# Antibody variants against L-rhamnose mutarotase

The target was L-rhamnose mutarotase from Verminephrobacter eiseniae: MSTEKVAFRMFLIPGCAAEYQRRHAAIWPELSALLRAAGVSDYSIYLDQEHHVLFATLRRSRAHGMDALPAHPVMRRWWAHMADIMRYGTDGTPIVEPLPCMFHMD

Starting Fv, with heavy (HC) and light (LC) chains each numbered sequentially: VH: EVQLVQSGAEVKKPGASVKVSCKASGYEFDFYPVHWVRQAPGQGLEWIGGIELMVDLTKYRRKFQGRVTMTADTSTSTVYMELSSLRSEDTAVYYCTRLKLLLGRSKFDYWGQGTLVTVSS VL: DVQVTQSPSSLSASVGDRVTITCRSSQSLLNGFGYNRLSWYLHKPGKAPQLLIYGASTRASGVPDRFSGSGSGTDFTLTISSLQPEDFATYYCLQHGDDSITFGQGTKVEIK

Co-folded model of the target and the binder:
């Protein structure tokens, strides 16, 4: 099964970097399992500390189930758990800006 | 079955406040944000704001900021919208609606029956 | 705020006609996941609004095949392929942005 690489950014509330890292170090096994079941792998999140921007990359299968994640109870509870330290949009989910791939080398 | 049932019509004087209720049933109340939309006579639909119920997170249209408050009571599965400092321009039918989340394509899938609020001297 | 503008503001049509309504956004509504943050709603006096199309082109459950949505980015179209008596209503496009949600001004479809 082929995978594609995806990049996006999210927005951290200033001063919350340590807490963000701590919560992900204690990521719920149920959430990890959900993401893997949706076809997600090789998921990394990096922080631009000066601008409070989180940059994420992941691989996903071409038949991925990521579109349904926003409605999944585990995903909803995780986002509620993170709501005090991230910027959220009108739909009550984290603001996510996809980023185009400008270069890739194997 | 999913239902959103709103409180009845209200008549108010300018300067008063109104609190409209929206009782949800037939689904897991906390898992769906609720938004409010209104239509004044002869006008189009206008978004007022919404509330994310798991964390009591609200977002309001800028023109209503400072005059609107949205709250929820999970024990009764009810969302409230309170609009203060009423003016005649606030005369409208107010709708609550449920937001179904889907990546990049969220939608208002169920609506209350509407509540007429009339502001007159 | 992102503005969406509908055209026409009203139209008259007969049962069986093909009706086309356009919606233009002041900013692109296409996100990087390939989805457009645009929906179409139908509204009749005395009734709640009804969802027709979401994601610019996906028909909501229970909506007849005669309704279709198309377009991407800033330009979108709702098409009713063969107008029925129950389709006389006001139609709204809606953008679902991160900071605000904005309806178009509406398009009233009246019987000729």
């Amino acid at each position: 099964m082929s995978t594609e690489k995806v990049a996006f950014r999210m927005f951290l509330i200033p001063g919350c970097a340590a807490e963000y890292q701590r919560r992900h170090a204690a990521i719920w096994p149920e959430l990890s399992a959900l993401l893997r079941a949706a076809g997600v792998s090789d998921y990394s999140i990096y922080l631009d500390q000066e601008h409070h921007v989180l940059f994420a990359t992941l691989r996903r299968s071409r038949a991925h189930g990521m579109d349904a994640l926003p409605a999944h109870p585990v995903m909803r509870r995780w986002w509620a758990h993170m709501a005090d330290i991230m910027r959220y949009g009108t739909d009550g989910t984290p603001i996510v800006e996809p980023l185009p791939c400008m270069f890739h080398m194997d | 079955e999913v239902q959103l049932v709103q409180s009845g019509a209200e008549v108010k004087k300018p300067g008063a406040s109104v609190k409209v209720s929206c009782k949800a049933s037939g689904y897991e109340f906390d898992f769906y944000p609720v938004h409010w939309v209104r239509q004044a006579p002869g006008q189009g639909l206008e978004w007022i704001g919404g509330i994310e119920l798991m964390v009591d997170l609200t977002k309001y249209r800028r023109k209503f900021q400072g005059r609107v408050t949205m709250t929820a009571d999970t024990s009764t599965s009810t969302v409230y919208m309170e609009l203060s400092s009423l003016r005649s321009e606030d005369t409208a039918v107010y709708y609550c609606t449920r937001l179904k989340l889907l990546l990049g394509r969220s939608k208002f899938d169920y609506w209350g029956q509407g509540t007429l609020v009339t502001v007159s001297s | 705020d992102v503005q969406v503008t509908q055209s026409p503001s009203s139209l008259s049509a007969s049962v069986g006609d093909r009706v086309t309504i356009t919606c233009r956004s002041s900013q692109s509504l296409l996100n990087g996941f390939g989805y457009n943050r645009l929906s179409w709603y139908l509204h009749k006096p005395g009734k709640a609004p009804q969802l027709l199309i979401y994601g610019a082109s996906t028909r909501a459950s229970g909506v007849p095949d005669r309704f279709s949505g198309s377009g991407s980015g800033t330009d979108f179209t709702l098409t009713i392929s063969s107008l029925q008596p129950e389709d006389f209503a006001t139609y709204y496009c809606l953008q679902h942005g991160d900071d605000s949600i904005t309806f178009g001004q509406g398009t009233k479809v009246e019987i000729k």

All structures and changes in binding came from computation, not experiment.

## CDR-H2, CDR-L3 and CDR-H1

HC Met54Phe, in CDR-H2, left predicted affinity about the same and was not kept. Methionine lay against target Arg76 and Arg77, and the larger ring also reached Ala80 on that helix. Elsewhere, LC Tyr35 lost its hydrogen bond to target Asp67.

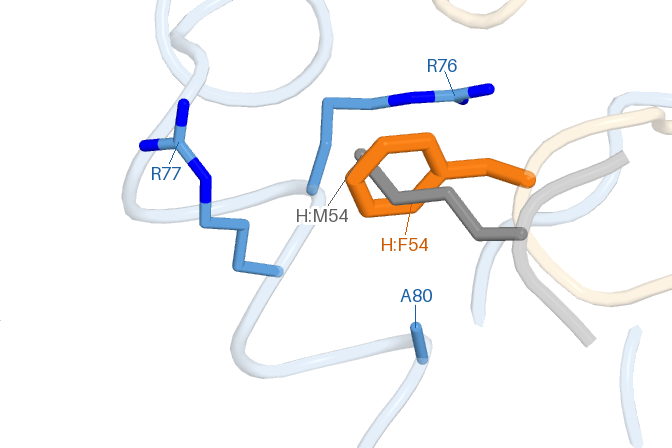
HC Met54Phe is shown with the old side chain in gray, the new one in orange, and target Arg76, Arg77 and Ala80 in blue. Throughout, dashed lines are the polar contacts of just the one model drawn; the description keeps to bonds found in a majority of the models.

LC His96Asp, in CDR-L3, gave a large predicted gain and became the parent, the design to which further mutations were added. Histidine had made no steady target contact, and aspartate only grazed Thr90 in a target loop. CDR-H2 contacts shifted along the target helix, but the contacts did not explain so large an effect.

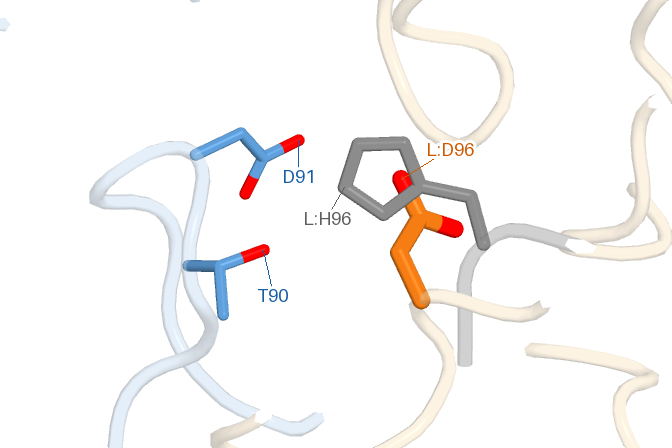
LC His96Asp is shown with target Thr90 and Asp91.

On this parent, HC Met54Phe caused a large predicted loss and was rejected. Phenylalanine retained methionine's contacts with target Pro73 and Arg76 and added Arg77, while HC Val55 and HC Leu57 lost contact with target Arg77 and Ala80, respectively. The same mutation had been neutral earlier, suggesting that its effect depended on the rest of the binder.

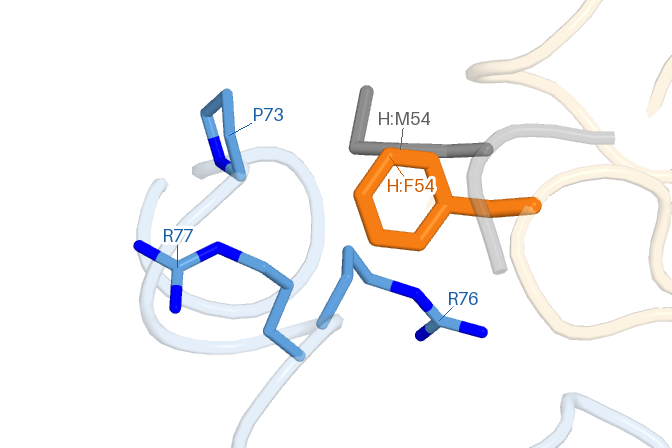
HC Met54Phe is shown with target Pro73, Arg76 and Arg77.

Predicted affinity held level with HC Phe31Leu, in CDR-H1, and the parent stayed. The ring had only brushed target Pro73, whereas leucine hydrogen-bonded to target Arg76 through its backbone, an interaction that needs no particular side chain.

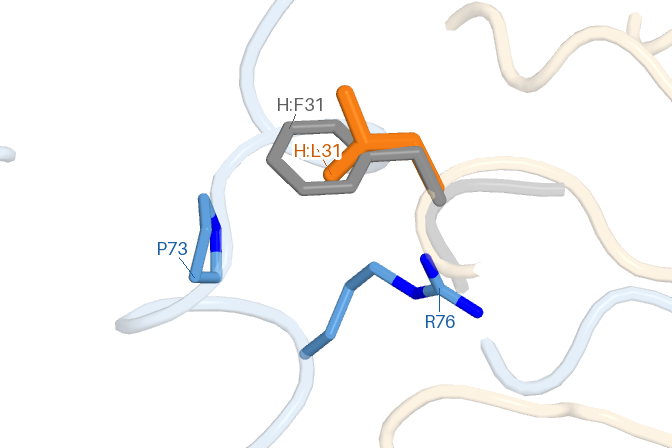
HC Phe31Leu is shown with target Pro73 and Arg76.

## The target helices and the Thr90 loop

HC Leu57Lys with LC Asn31Tyr/Asp98Asn decreased predicted affinity and was dropped. HC Lys57 exchanged packing against target Ala80 for a hydrogen bond to the backbone of target Ala83. In CDR-L1, where asparagine had made only marginal contact, LC Tyr31 bonded to the backbone of target Pro94 and rested against target Val96. LC Asn98 remained peripheral. Framework residue HC Trp47 lost contact with target Thr90, which may have contributed, but no single mutation could be blamed.

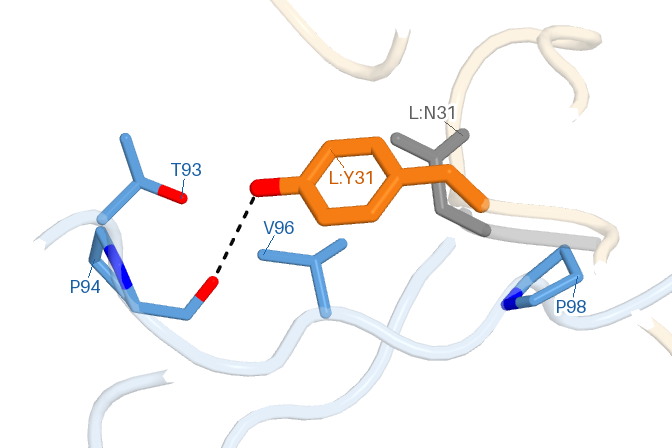
LC Asn31Tyr is shown with target Thr93, Pro94, Val96 and Pro98.

HC Met54Phe/Leu101Ile with LC Asp98Asn produced a large predicted loss and was discarded. In the parent, HC Leu101 of CDR-H3 had touched target Pro70, Ala71, Arg76 and Asp91. The variant could not be placed reliably on the target, so there were no new contacts to interpret.

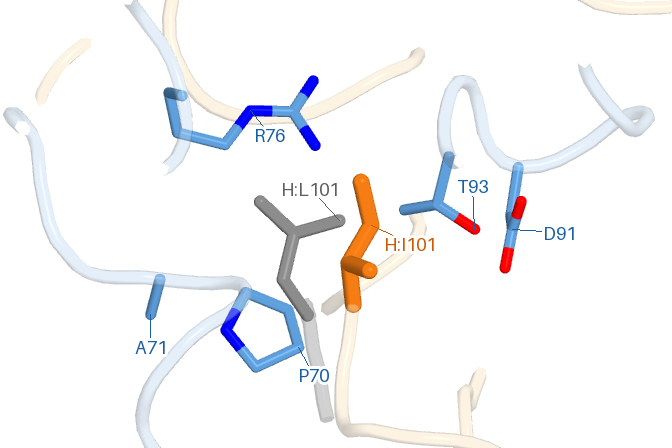
HC Leu101Ile is shown with target Pro70, Ala71, Arg76 and Asp91.

HC Glu52Leu/Met54Phe/Val55Ile with LC Asp98Asn slightly increased predicted affinity and became the parent. HC Leu52 gave up glutamate's salt bridge to target Arg76 and settled against target Thr90 and Gly92. HC Phe54 met target Arg76 and Gly92, while HC Ile55 shifted from target Arg76 and Arg77 toward Ala83, Tyr88 and Gly92, keeping Ala80. LC Asn98 formed a main-chain hydrogen bond with target Thr90 and also bonded to target Glu97.

Alanine and glycine leave room for larger side chains, so a more hydrophobic CDR-H2 plausibly suited this surface between helix and loop. The individual contributions were not separated.

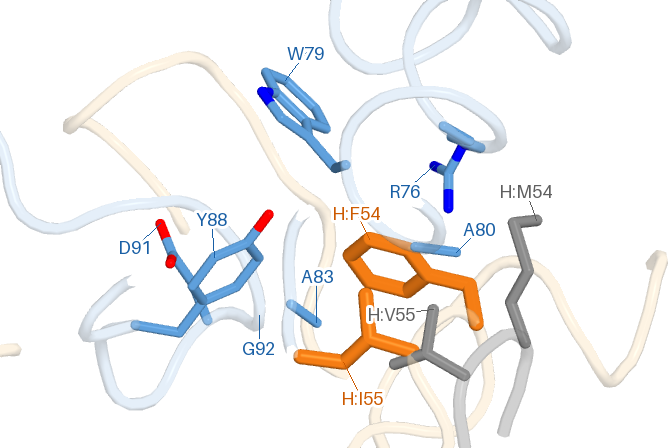
HC Met54Phe/Val55Ile is shown with target Arg76, Ala80, Ala83, Tyr88 and Gly92, with the old binder laid onto the new pose.

## CDR-H3 and the light-chain loops

HC Leu101Ile/Leu102Gly with LC Gly32Ala brought a slight predicted gain and was carried forward. HC Ile101 kept contact with target Pro70 and added Asp91, while HC Gly102, like the leucine before it, hardly engaged the target. LC Ala32 traded glycine's main-chain hydrogen bond with target Val96 for packing against target Phe8 and Pro98, and neighboring LC Phe33 reached target Val6. A methyl group may have suited this nonpolar patch, although it was not tested alone.

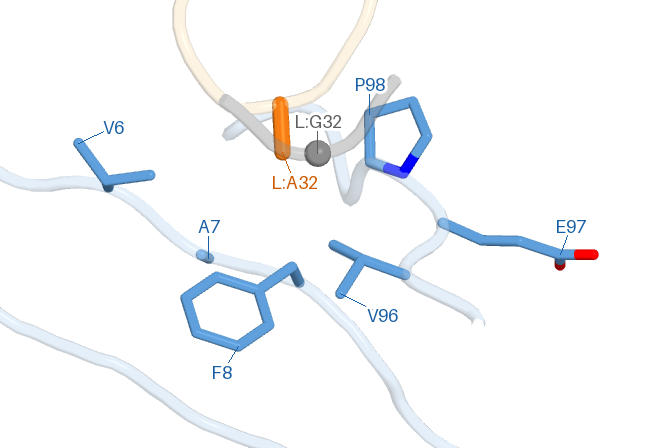
LC Gly32Ala is shown with target Val6, Phe8, Val96 and Pro98.

The reversion LC Asn98Asp made no clear difference to predicted affinity, so asparagine stayed. Aspartate touched target Ile95 and put its negative charge near that of target Glu97. Both residues made the main-chain hydrogen bond with target Thr90, which may explain the tolerance.

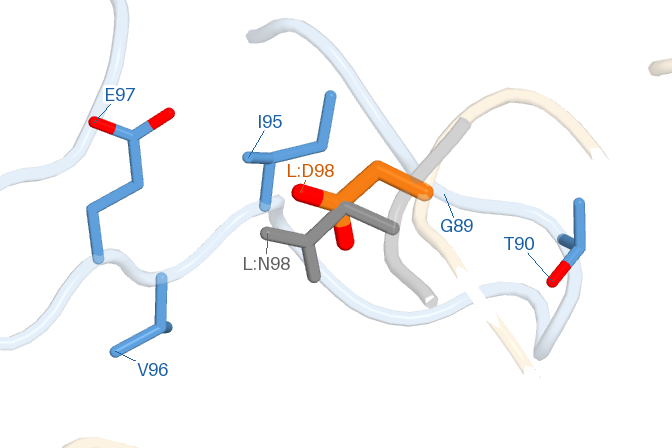
LC Asn98Asp is shown with target Thr90, Ile95 and Glu97.

With HC Phe31Asp/Ile101Met/Arg105Lys, predicted affinity was essentially unchanged, and the parent was retained. HC Asp31 preserved the backbone hydrogen bond to target Arg76 but not the ring's packing. HC Met101 extended to target Trp79, while HC Lys105 lost arginine's salt bridge to target Asp67. These effects may have been small or may have cancelled.

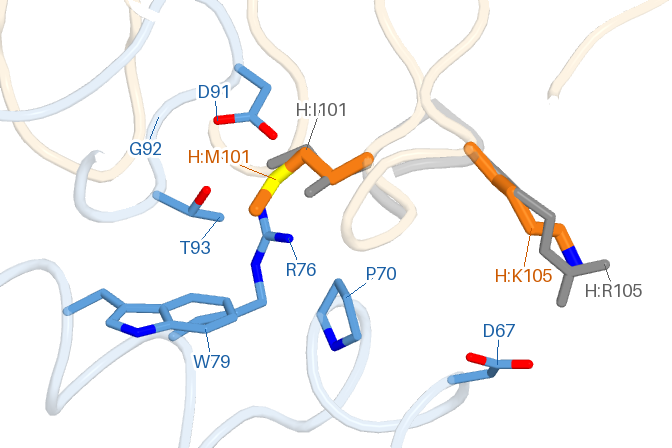
HC Ile101Met/Arg105Lys is shown with target Asp67, Pro70, Trp79 and Asp91.

HC Phe54Met/Ile101Leu with LC Ala32Gly/Asn98Asp, all reversions, led to a predicted loss and was not kept. HC Met54 still met target Arg76, and HC Leu101 regained it. LC Gly32 recovered its bond to target Val96 but surrendered target Phe8 and Pro98. LC Asp98 and LC Asp96 sat near the like charges of target Glu97 and Asp91, respectively. Lost nonpolar packing was a possible cause, whereas LC Asn98Asp alone had been neutral.

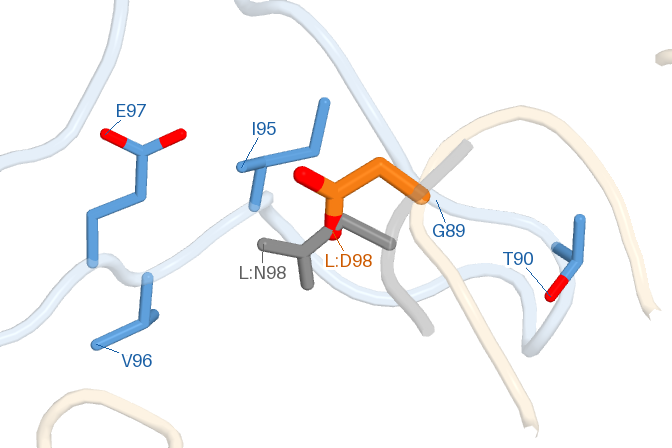
LC Asn98Asp is shown with target Gly89, Thr90, Ile95 and Glu97.

## The surface around target Tyr88 and Thr90

HC Leu52Phe/Ile55Val/Gly102Leu/Leu103Ile sharply decreased predicted affinity and was rejected. HC Phe52 added contact with target Asp91, but the shorter HC Val55 lost target Ala80 and Gly92. HC Leu102 only skimmed target Pro70, and HC Ile103 exchanged target Met66 for Trp79. HC Phe31 also let go of target Arg76. All the new side chains were nonpolar, suggesting that shape mattered as well as hydrophobicity.

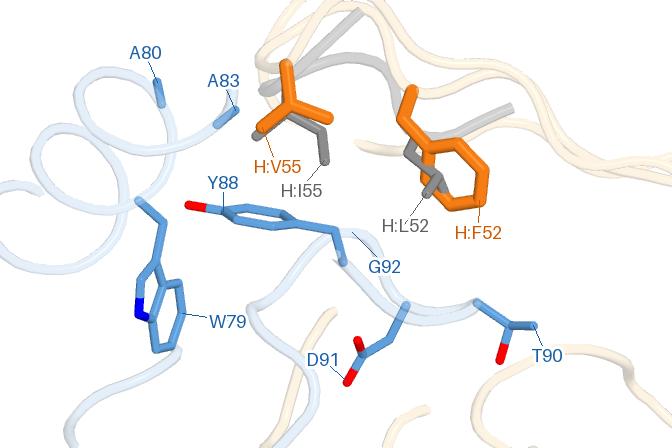
HC Leu52Phe/Ile55Val is shown with target Ala80, Ala83, Tyr88, Thr90, Asp91 and Gly92.

HC Leu57Lys alone yielded a slight predicted gain and became the parent. Leucine had scarcely reached target Tyr88, whereas lysine lay against it, as HC Leu52 and HC Lys59 now did too. HC Phe54 gained target Trp79. Lysine can lay its methylene groups on an aromatic ring while keeping its charge in water, which may have helped here. In the earlier combination that lowered predicted affinity, it had contacted target Ala83 instead.

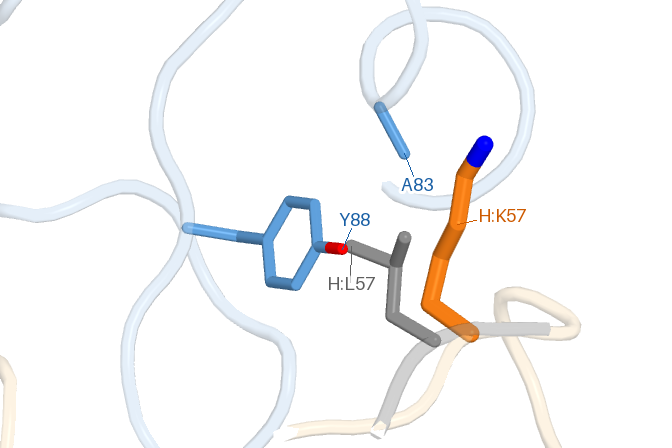
HC Leu57Lys is shown with target Ala83 and Tyr88.

LC Ser100His, in CDR-L3, had no appreciable effect on predicted affinity and was not adopted. Both residues made only glancing contact with target Thr90, consistent with a position at the edge of the interface.

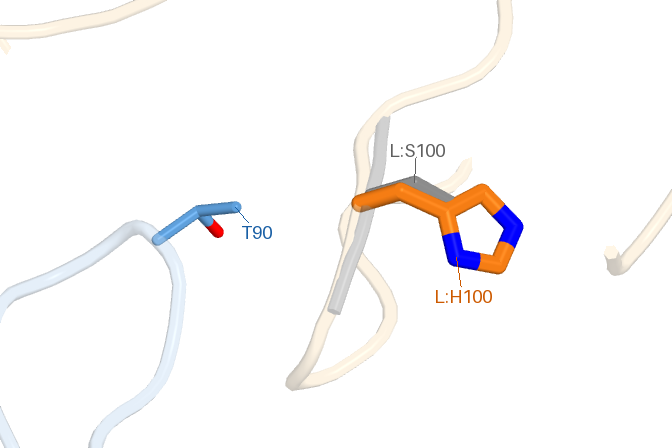
LC Ser100His is shown with target Thr90.

## Target Asp67 and Arg76

HC Arg105His, in CDR-H3, left predicted affinity near that of the parent, which was retained. Arginine's salt bridge to target Asp67 gave way to a faint contact. The ion pair apparently contributed little, perhaps because its attraction was offset by the cost of removing water from the charges.

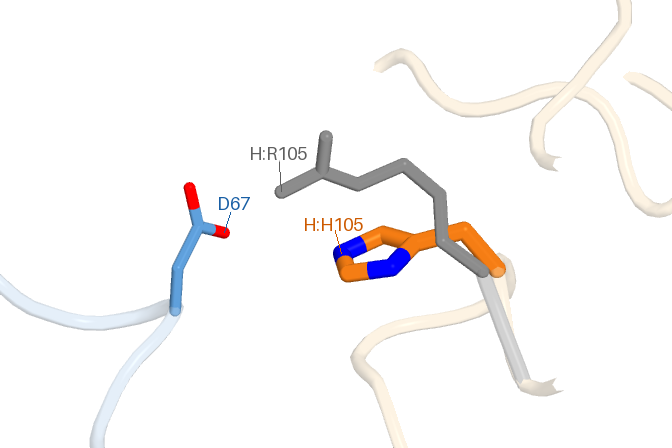
HC Arg105His is shown with target Asp67.

HC Phe31Gln/Phe54Glu/Ile55Phe/Ile101Tyr resulted in a large predicted loss and was discarded. HC Gln31 no longer held target Arg76. HC Glu54 formed a salt bridge with that arginine but lost target Trp79 and Gly92, and HC Phe55 lost target Ala83 and Tyr88. HC Tyr101 hydrogen-bonded to target Arg76 and the backbone of target Pro70 and Ala71, while HC Leu103 came away from target Met66 and Pro70. The new polar bonds seemingly failed to compensate for the disrupted packing.

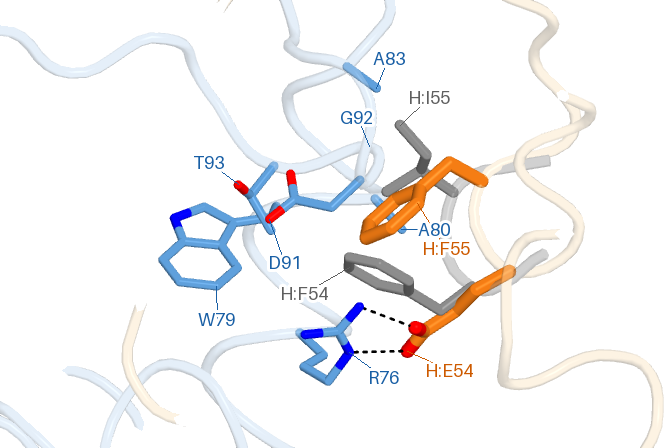
HC Phe54Glu/Ile55Phe is shown with target Arg76, Trp79, Ala80, Ala83 and Gly92.

Predicted affinity hardly moved with HC Arg105Asn, and arginine was kept. Asparagine made no persistent target contact, again suggesting that the salt bridge to target Asp67 was dispensable.

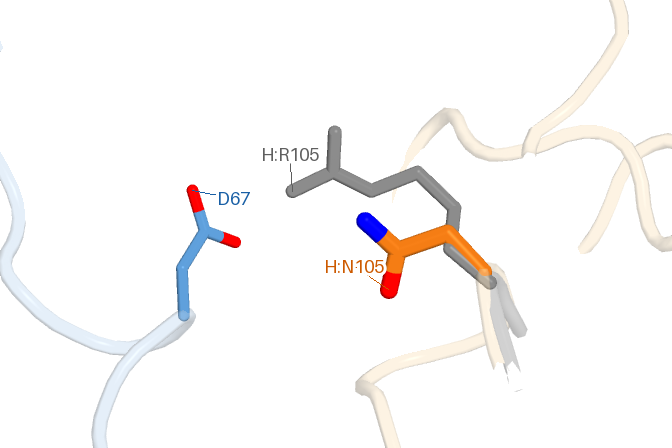
HC Arg105Asn is shown with target Asp67.

## The interface as a whole

The best design carried HC Glu52Leu/Met54Phe/Val55Ile/Leu57Lys/Leu101Ile/Leu102Gly and LC Gly32Ala/His96Asp/Asp98Asn. It showed a large predicted gain over the start, and its interface was modelled with confidence.

Final Fv: VH: EVQLVQSGAEVKKPGASVKVSCKASGYEFDFYPVHWVRQAPGQGLEWIGGILLFIDKTKYRRKFQGRVTMTADTSTSTVYMELSSLRSEDTAVYYCTRLKIGLGRSKFDYWGQGTLVTVSS VL: DVQVTQSPSSLSASVGDRVTITCRSSQSLLNAFGYNRLSWYLHKPGKAPQLLIYGASTRASGVPDRFSGSGSGTDFTLTISSLQPEDFATYYCLQDGNDSITFGQGTKVEIK

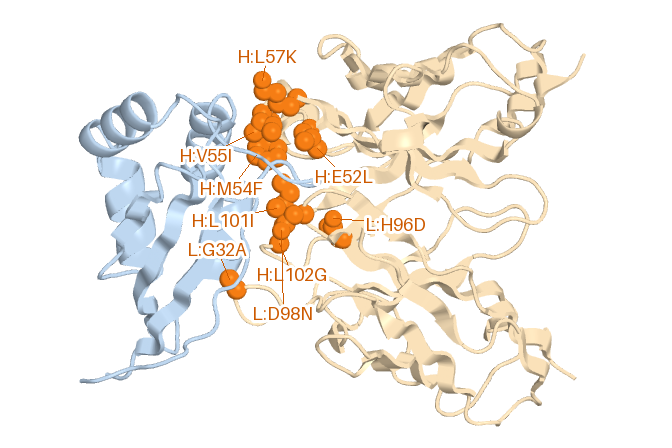
The final complex is shown with the target in pale blue, the binder in pale orange, and side chains that differ from the start as orange spheres.

The predictions favored nonpolar CDR-H2 side chains spanning the target helix from Arg76 to Ala83 and the loop bearing Tyr88 and Gly92. HC Leu52, Phe54 and Ile55 served as a set, with the long chains of HC Lys57 and Lys59 against target Tyr88. In CDR-H3, aliphatic HC Ile101 and Leu103 covered target Pro70 and its surroundings, with glycine between them. Small LC Ala32 and aromatic LC Phe33 occupied the nonpolar patch around target Phe8. Target Thr90 was held by packing from HC Trp47 and LC Ile101 and by hydrogen bonds to its backbone from HC His35 and LC Asn98. Aspartate at LC position 96 gave the only large predicted gain in one step, despite little direct contact.

The predictions disfavored HC Met54Phe without the accompanying CDR-H2 changes once LC Asp96 was present. They also disfavored combinations that shrank or enlarged HC Ile55 while disturbing HC Leu103, or that traded packing for polar bonds. Salt bridges to target Asp67 and Arg76 appeared less worth preserving than a close nonpolar fit.